# Fitting a minibinder to a Congregibacter hemolysin

A surface that mixes oily side chains with charged ones poses an awkward chemical problem. A binder can gain by covering nonpolar groups, but every polar group it strips of water needs a new partner. This site on the thermostable hemolysin from Congregibacter is such a mixture, spread over helices, strands and loops.

The target sequence, which may be one domain of the protein: MNNFVFSMVDAASEDYAASVEFALAAYGSSPLQSIRQAFPSYACMYRHAKLAAVCGVRGANRGLFLEQFMEERADDYIARHEGSPVARSAIAELGAFYARSPALVPMFATQIEKMLGGQGYSHALVLSPSAAGTLADWCKERATMAVASDHRPGDPQEPKTLKVSVIALDA

The starting minibinder, 85 residues long: SVEEFIERVVELAREYVPSLTDEELEEARRALRAVFPGVDVAPIYEEMEEVRRREPHLALRVVARELRKSPEGRGLIVRLLMAFV

Structure prediction before any mutation:
Amino acid sequence: MNNFVFSMVDAASEDYAASVEFALAAYGSSPLQSIRQAFPSYACMYRHAKLAAVCGVRGANRGLFLEQFMEERADDYIARHEGSPVARSAIAELGAFYARSPALVPMFATQIEKMLGGQGYSHALVLSPSAAGTLADWCKERATMAVASDHRPGDPQEPKTLKVSVIALDA
Amino acid sequence: SVEEFIERVVELAREYVPSLTDEELEEARRALRAVFPGVDVAPIYEEMEEVRRREPHLALRVVARELRKSPEGRGLIVRLLMAFV
């Protein structure tokens, strides 16, 4: 049964508010929830005409949130790992990811690559660990950079390291 | 002053993320006040403005670099990243 529809939804679309609300369901309240709502568009998957997964998409022409915490600019970092220059306009940032079921993620990741590649993006940034970071398991991960560590004295658990992963979108 | 620096950082954050609410901006000011009260912000402000004129989407990287220099600033970075989805 193959009743999936995929589309890019921007703020001009009547579906934009529903996409934002769907993404918010995954993350609960946060003092900085507007960062999620700053995504200008969403990659959306519908199953049987109902929203089944979303992922927020931002291009470098709006600035990249994760880039602000990287030790080098995203285009330089990607170019070094690829061995050739990458235009900033070809770099996306993904977040606000939510799927109704983890079983949907491999198909959604394939369609995100296809949709964003069709818009001229060659690479994307995701935060790991995070919901969007699971895309690094299904897309071609090219590089990772540690950007923060949450170590608490006296905590016997391993310190959490937050990383920016670079994924290729033209596989 | 530190307060002038914080207001400029908040102004840049709003240019970058126009959907920030007044409540969220006030939380950001409070968090920044906890990080910077002993820091000479003048050279940081000058560098941030220089970067903004040339590469406006990279100016807040200057602030993030300074945040990494203290435990309070590193904690703020984690909070900001965990709010990102």

All structures and binding effects here are model predictions, and experiments might show something different. Each design edits the current lead, at first the starting binder, and is compared with it.

## The Arg73 edge and the nonpolar patches

The binder's Leu58 sits in a loop, resting against the target's Glu67 and Arg73. With both an acid and a base nearby, what does Leu58Lys do?

Predicted affinity decreases sharply, and the edit is dropped. The lysine brings its positive charge close to Arg73, while the binder's Arg61 loses contacts with the target's Glu67 and Glu71. Repulsion between like charges is the likely cause.

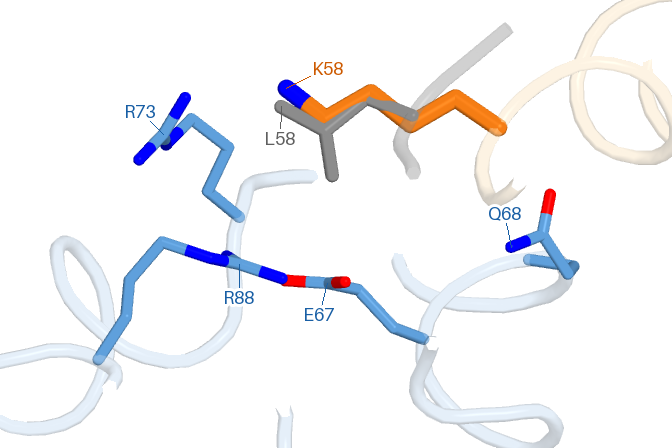
Leu58Lys near the target's Glu67 and Arg73, with the old side chain gray, the new one orange and target residues blue. The close-ups each come from a single predicted structure, whose polar contacts are dashed; the text goes by what most predictions agree on, which may be fewer bonds.

In the binder's second helix, Glu24 touches and hydrogen-bonds to the target's Ser34. In its fifth, Leu80 lies against the target's Leu32 and Phe69. What happens when Glu24Asp and Leu80Val shorten both?

Predicted affinity is essentially unchanged, so the current lead stays. Aspartate keeps the hydrogen bond, and valine meets the target's Phe65 instead. New contacts from the binder's Ile77 and Val78 may offset the lost packing.

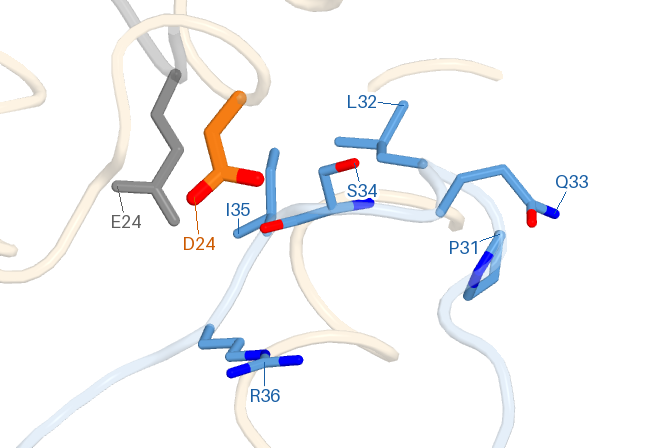
Glu24Asp beside the target's Leu32, Gln33 and Ser34.

Ala64, in the binder's fourth helix, sets its methyl group against the target's Phe69. How does Ala64Lys fare there?

It is predicted to destabilize the complex severely and is discarded. No reliable bound arrangement emerges, so the new contacts are unknown. A long, charged side chain probably cannot fit where alanine meets the ring.

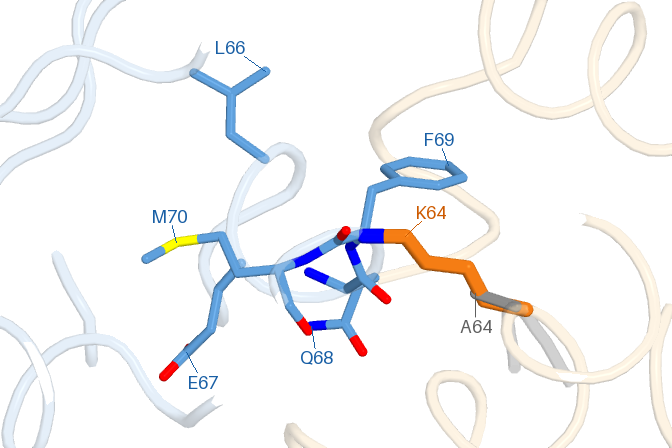
Ala64Lys laid onto the earlier design's pose, near the target's Gln68 and Phe69.

## The binder's tail and the polar rim

The binder ends in Val85, whose backbone hydrogen-bonds to that of the target's Ala96. What follows from adding an acid through Val85Asp?

Predicted affinity holds about level, and valine stays. Aspartate touches the target's Ser130 and hydrogen-bonds to the Ala131 backbone, while its own backbone bonds to the target's Tyr27. The chain end seems able to trade one set of partners for another.

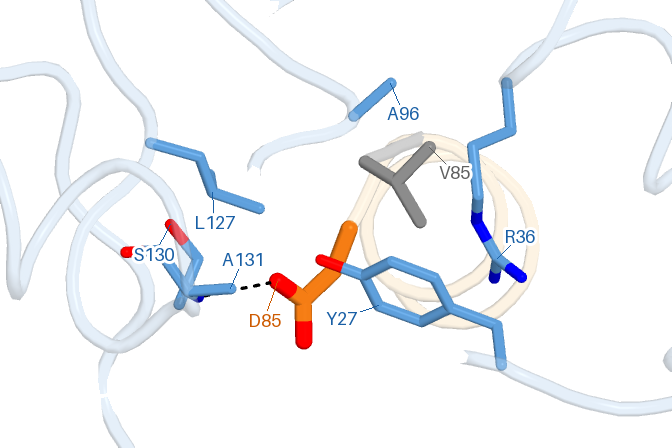
Val85Asp among the target's Tyr27, Ala96, Ser130 and Ala131.

Arg61, in the binder's fourth helix, hydrogen-bonds to the backbone of the target's Glu67, Met70 and Glu71 and lies against Glu67, Gln68 and Glu72. What does Arg61Trp make of this network?

The complex is predicted to be about as stable as before, and the current lead is retained. Tryptophan keeps the bond to Met70 and the one from its own backbone to Gln68, and the binder's Leu60 adds another backbone bond to Gln68. These may make up for the losses: a crowded contact map need not mean an irreplaceable residue.

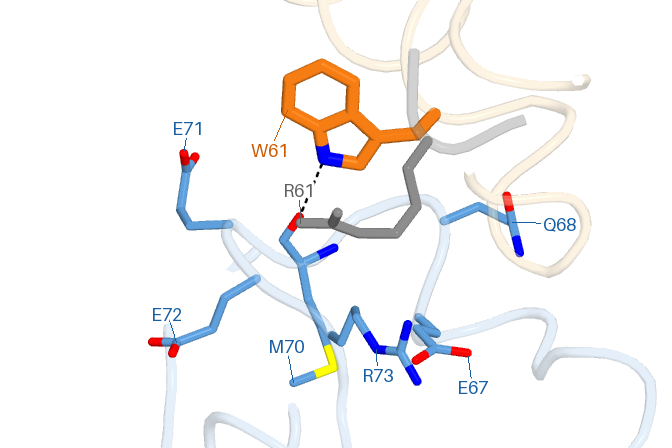
Arg61Trp beside the target's Glu67, Gln68, Met70 and Glu71.

The binder's loop residue Glu55 forms a salt bridge with the target's Arg73. What comes of reversing its charge with Glu55Arg?

A large decrease in predicted affinity rules this design out. The model cannot place the binder with confidence, plausibly because an attraction has become a repulsion between two arginines.

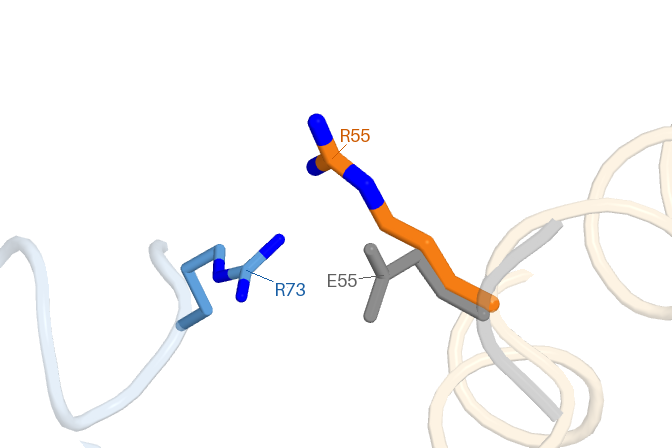
Glu55Arg laid onto the earlier design's pose, with the target's Arg73.

## The helices around Leu32 and Leu162

Ala28, in the binder's second helix, has no consistent contact with the target. Does Ala28Ile make a difference?

Predicted affinity increases, and this design becomes the current lead. Isoleucine reaches the target's Leu32, probably covering nonpolar surface that alanine is too short to touch. Elsewhere, the binder's Val17 and Phe84 gain contacts with the target's Ile35 and Leu94, respectively.

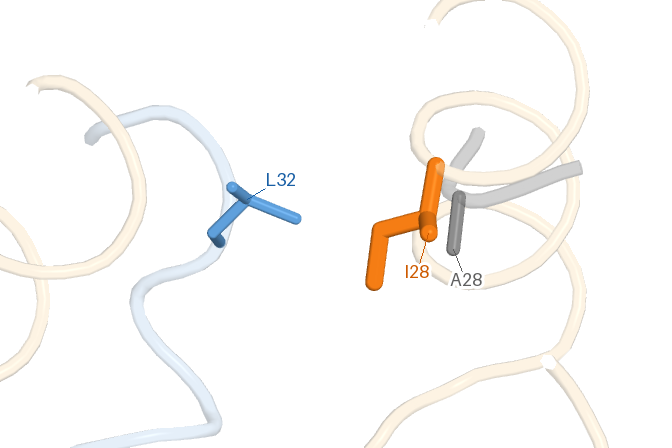
Ala28Ile next to the target's Leu32.

The binder's Val35, in the second helix, makes no lasting target contact, and its Val78, in the fifth, only grazes the target's Ala148 and Leu162. How do Val35Ala and Val78Tyr fare together?

The pair is predicted to stabilize the complex, and both edits are carried forward. Ala35 still has no steady partner, while Tyr78 lies against the target's Asp150 and Leu162 and hydrogen-bonds to the Pro159 backbone. A ring with a polar tip plausibly suits this mixed surface, but neither edit is tested alone, so the credit cannot be divided.

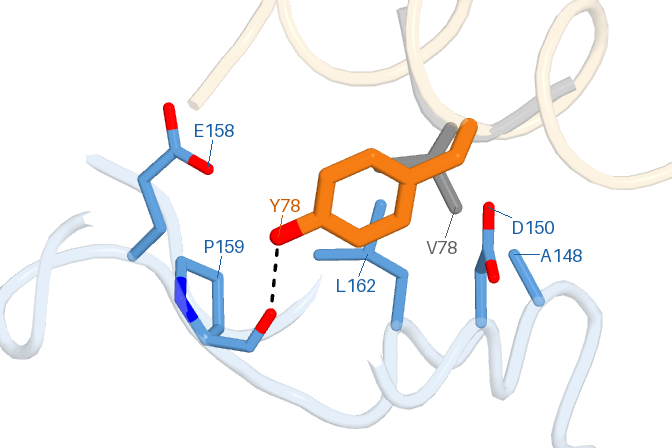
Val78Tyr near the target's Asp150, Pro159 and Leu162.

Leu12, in the binder's first helix, has no regular partner on the target. What does a change of branching, Leu12Ile, bring?

Predicted affinity hardly moves, and leucine remains. Isoleucine also stays clear of the target, which may explain the indifference, although a few distant contacts shift.

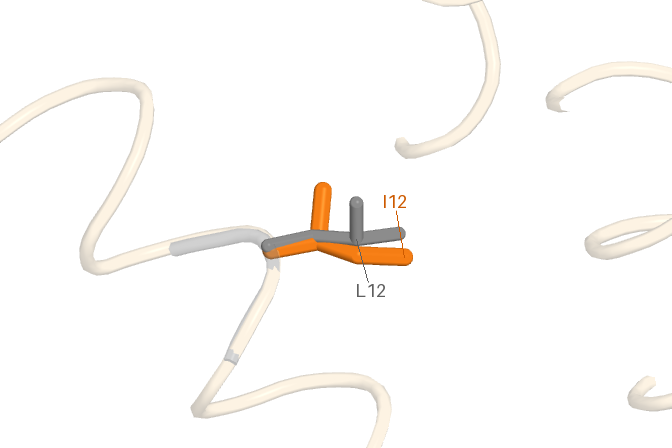
Leu12Ile, with no target residue close enough to draw.

The binder's Tyr78 now touches the target's Asp150, Pro159 and Leu162. What if Tyr78Arg exchanges the ring for a flexible cation?

The complex is predicted to be neither more nor less stable, so tyrosine is kept. Arginine forms a salt bridge with the target's Glu158, hydrogen-bonds to the backbone of Pro159 and Lys160, and still touches Leu162. Either residue apparently supplies enough reach and a useful polar end.

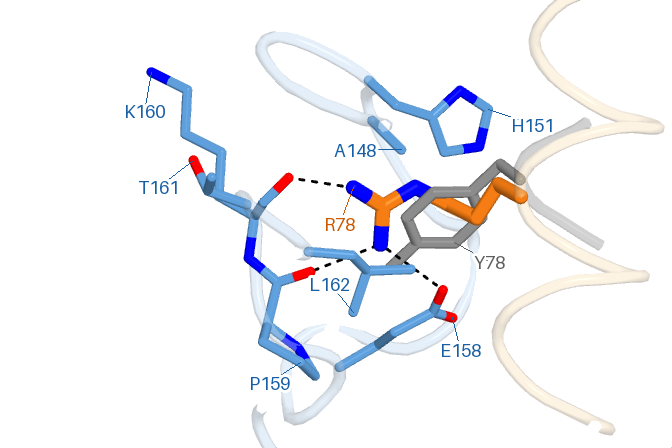
Tyr78Arg near the target's Glu158, Pro159, Lys160 and Leu162.

## The Phe69 region and the flanking loops

The binder's Arg61 bonds to the target backbone at Glu67, Met70 and Glu71, while Ile77, in its fifth helix, leans on the target's Phe69. What do Arg61His and Ile77Gly do in combination?

They are predicted to destabilize the complex greatly, and neither is kept. The binding geometry becomes too uncertain to read. Glycine removes a nonpolar side chain and tends to loosen helices, making it a suspect given that position 61 tolerates tryptophan. Histidine is untested alone, however, and could contribute.

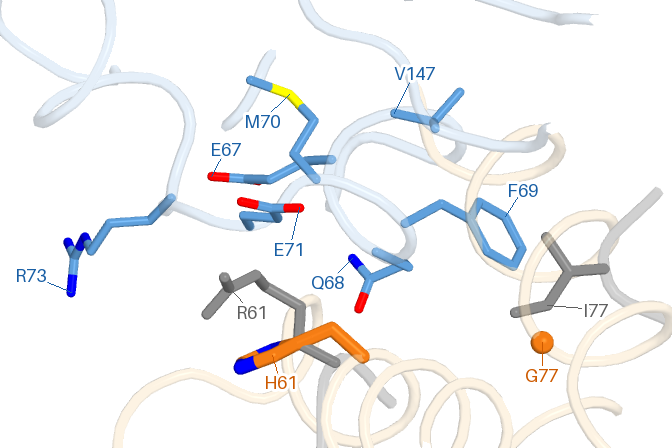
Arg61His and Ile77Gly laid onto the earlier design's pose, near the target's Glu67, Phe69 and Met70.

The binder's Glu55 still pairs with the target's Arg73. How does a small, neutral replacement, Glu55Ser, compare?

Predicted affinity decreases, though less drastically than with arginine, and glutamate stays. Serine finds no steady target contact. Together, the two edits suggest that losing the salt bridge has a cost and that a like charge adds to it.

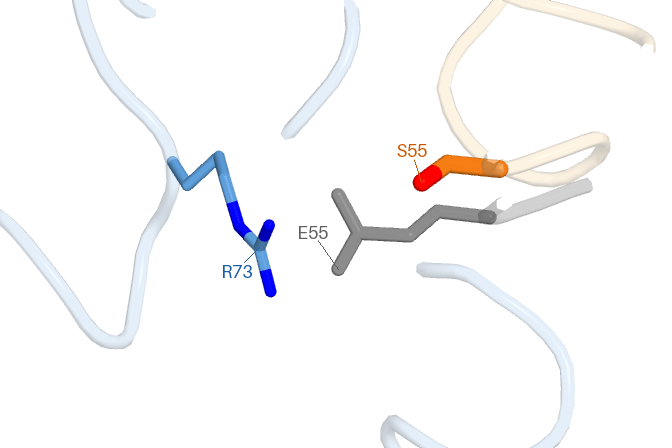
Glu55Ser with the target's Arg73.

Ser19, in the loop after the binder's first helix, hydrogen-bonds with the target's Ser34 and touches Gln37. What is the effect of Ser19Phe?

The edit is predicted to destabilize the complex and is set aside. Phenylalanine merely brushes Ser34, and the hydrogen bonds and Gln37 contact disappear. The ring probably gains too little at this polar spot to repay those losses.

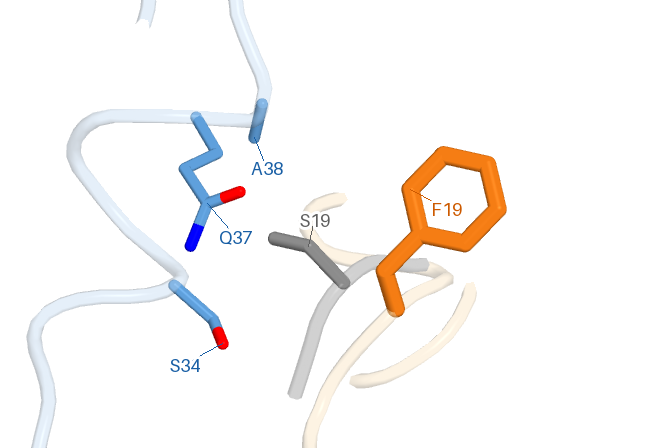
Ser19Phe near the target's Ser34, Gln37 and Ala38.

The binder's Leu58 continues to rest on the target's Glu67 and Arg73. Where does Leu58Ser leave the design?

Predicted affinity stays much the same, as does the current lead. Serine only skims the target's Gln68 and Arg73. Leucine's packing thus seems dispensable, which supports charge as the explanation for the lysine result.

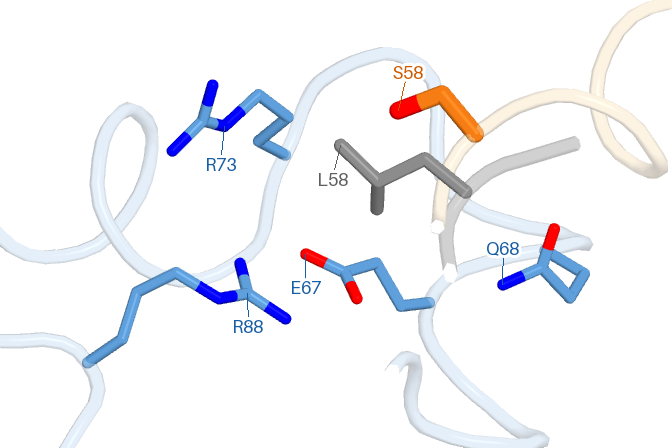
Leu58Ser near the target's Glu67, Gln68 and Arg73.

The binder's loop residue Leu20 makes only glancing contact with the target's Ser34 and Ile35. What does Leu20Phe change?

Predicted affinity increases, giving a new current lead. The ring settles against Ile35, and the binder's Tyr16 and Val17 gain contacts with the target's Arg58 and Ser34, respectively. Unlike at neighboring position 19, phenylalanine here finds a nonpolar partner, which likely explains the difference.

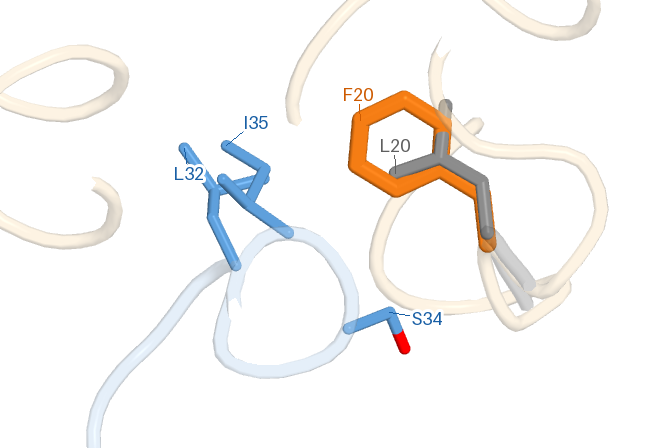
Leu20Phe beside the target's Leu32, Ser34 and Ile35.

## The whole interface

The best design carries Leu20Phe, Ala28Ile, Val35Ala and Val78Tyr. Its predicted affinity is far higher than that of the starting binder, and its interface is modelled with confidence.

Its sequence: SVEEFIERVVELAREYVPSFTDEELEEIRRALRAAFPGVDVAPIYEEMEEVRRREPHLALRVVARELRKSPEGRGLIYRLLMAFV

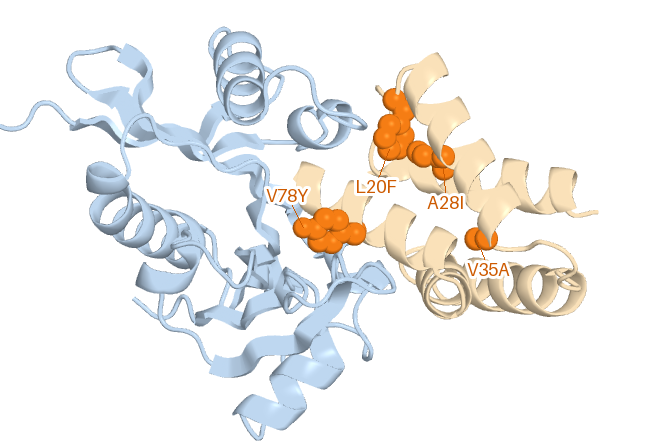
The final complex, with the target pale blue, the binder pale orange and side chains that differ from the start as orange spheres.

What does this target want from a binder? The predictions favor nonpolar side chains long enough to reach its exposed patches, such as the binder's Ile28 on Leu32 and Phe20 on Ile35. The target's Phe69 is covered by the binder's Ala64, Ile77, Leu80 and Leu81. The binder's Tyr16 and Phe84 also make broad contacts, both including the target's Phe65, though no edit tests their importance.

Around this core, the predictions favor an acid at binder position 55 facing the target's Arg73, a small hydrogen-bonding residue at 19, and probably a long side chain with a polar tip at 78. Positions 58, 61 and 85 allow some latitude. They disfavor positive charge at 55 or 58, lysine in place of the compact Ala64, a bulky ring at 19, and the combination of histidine at 61 with glycine at 77.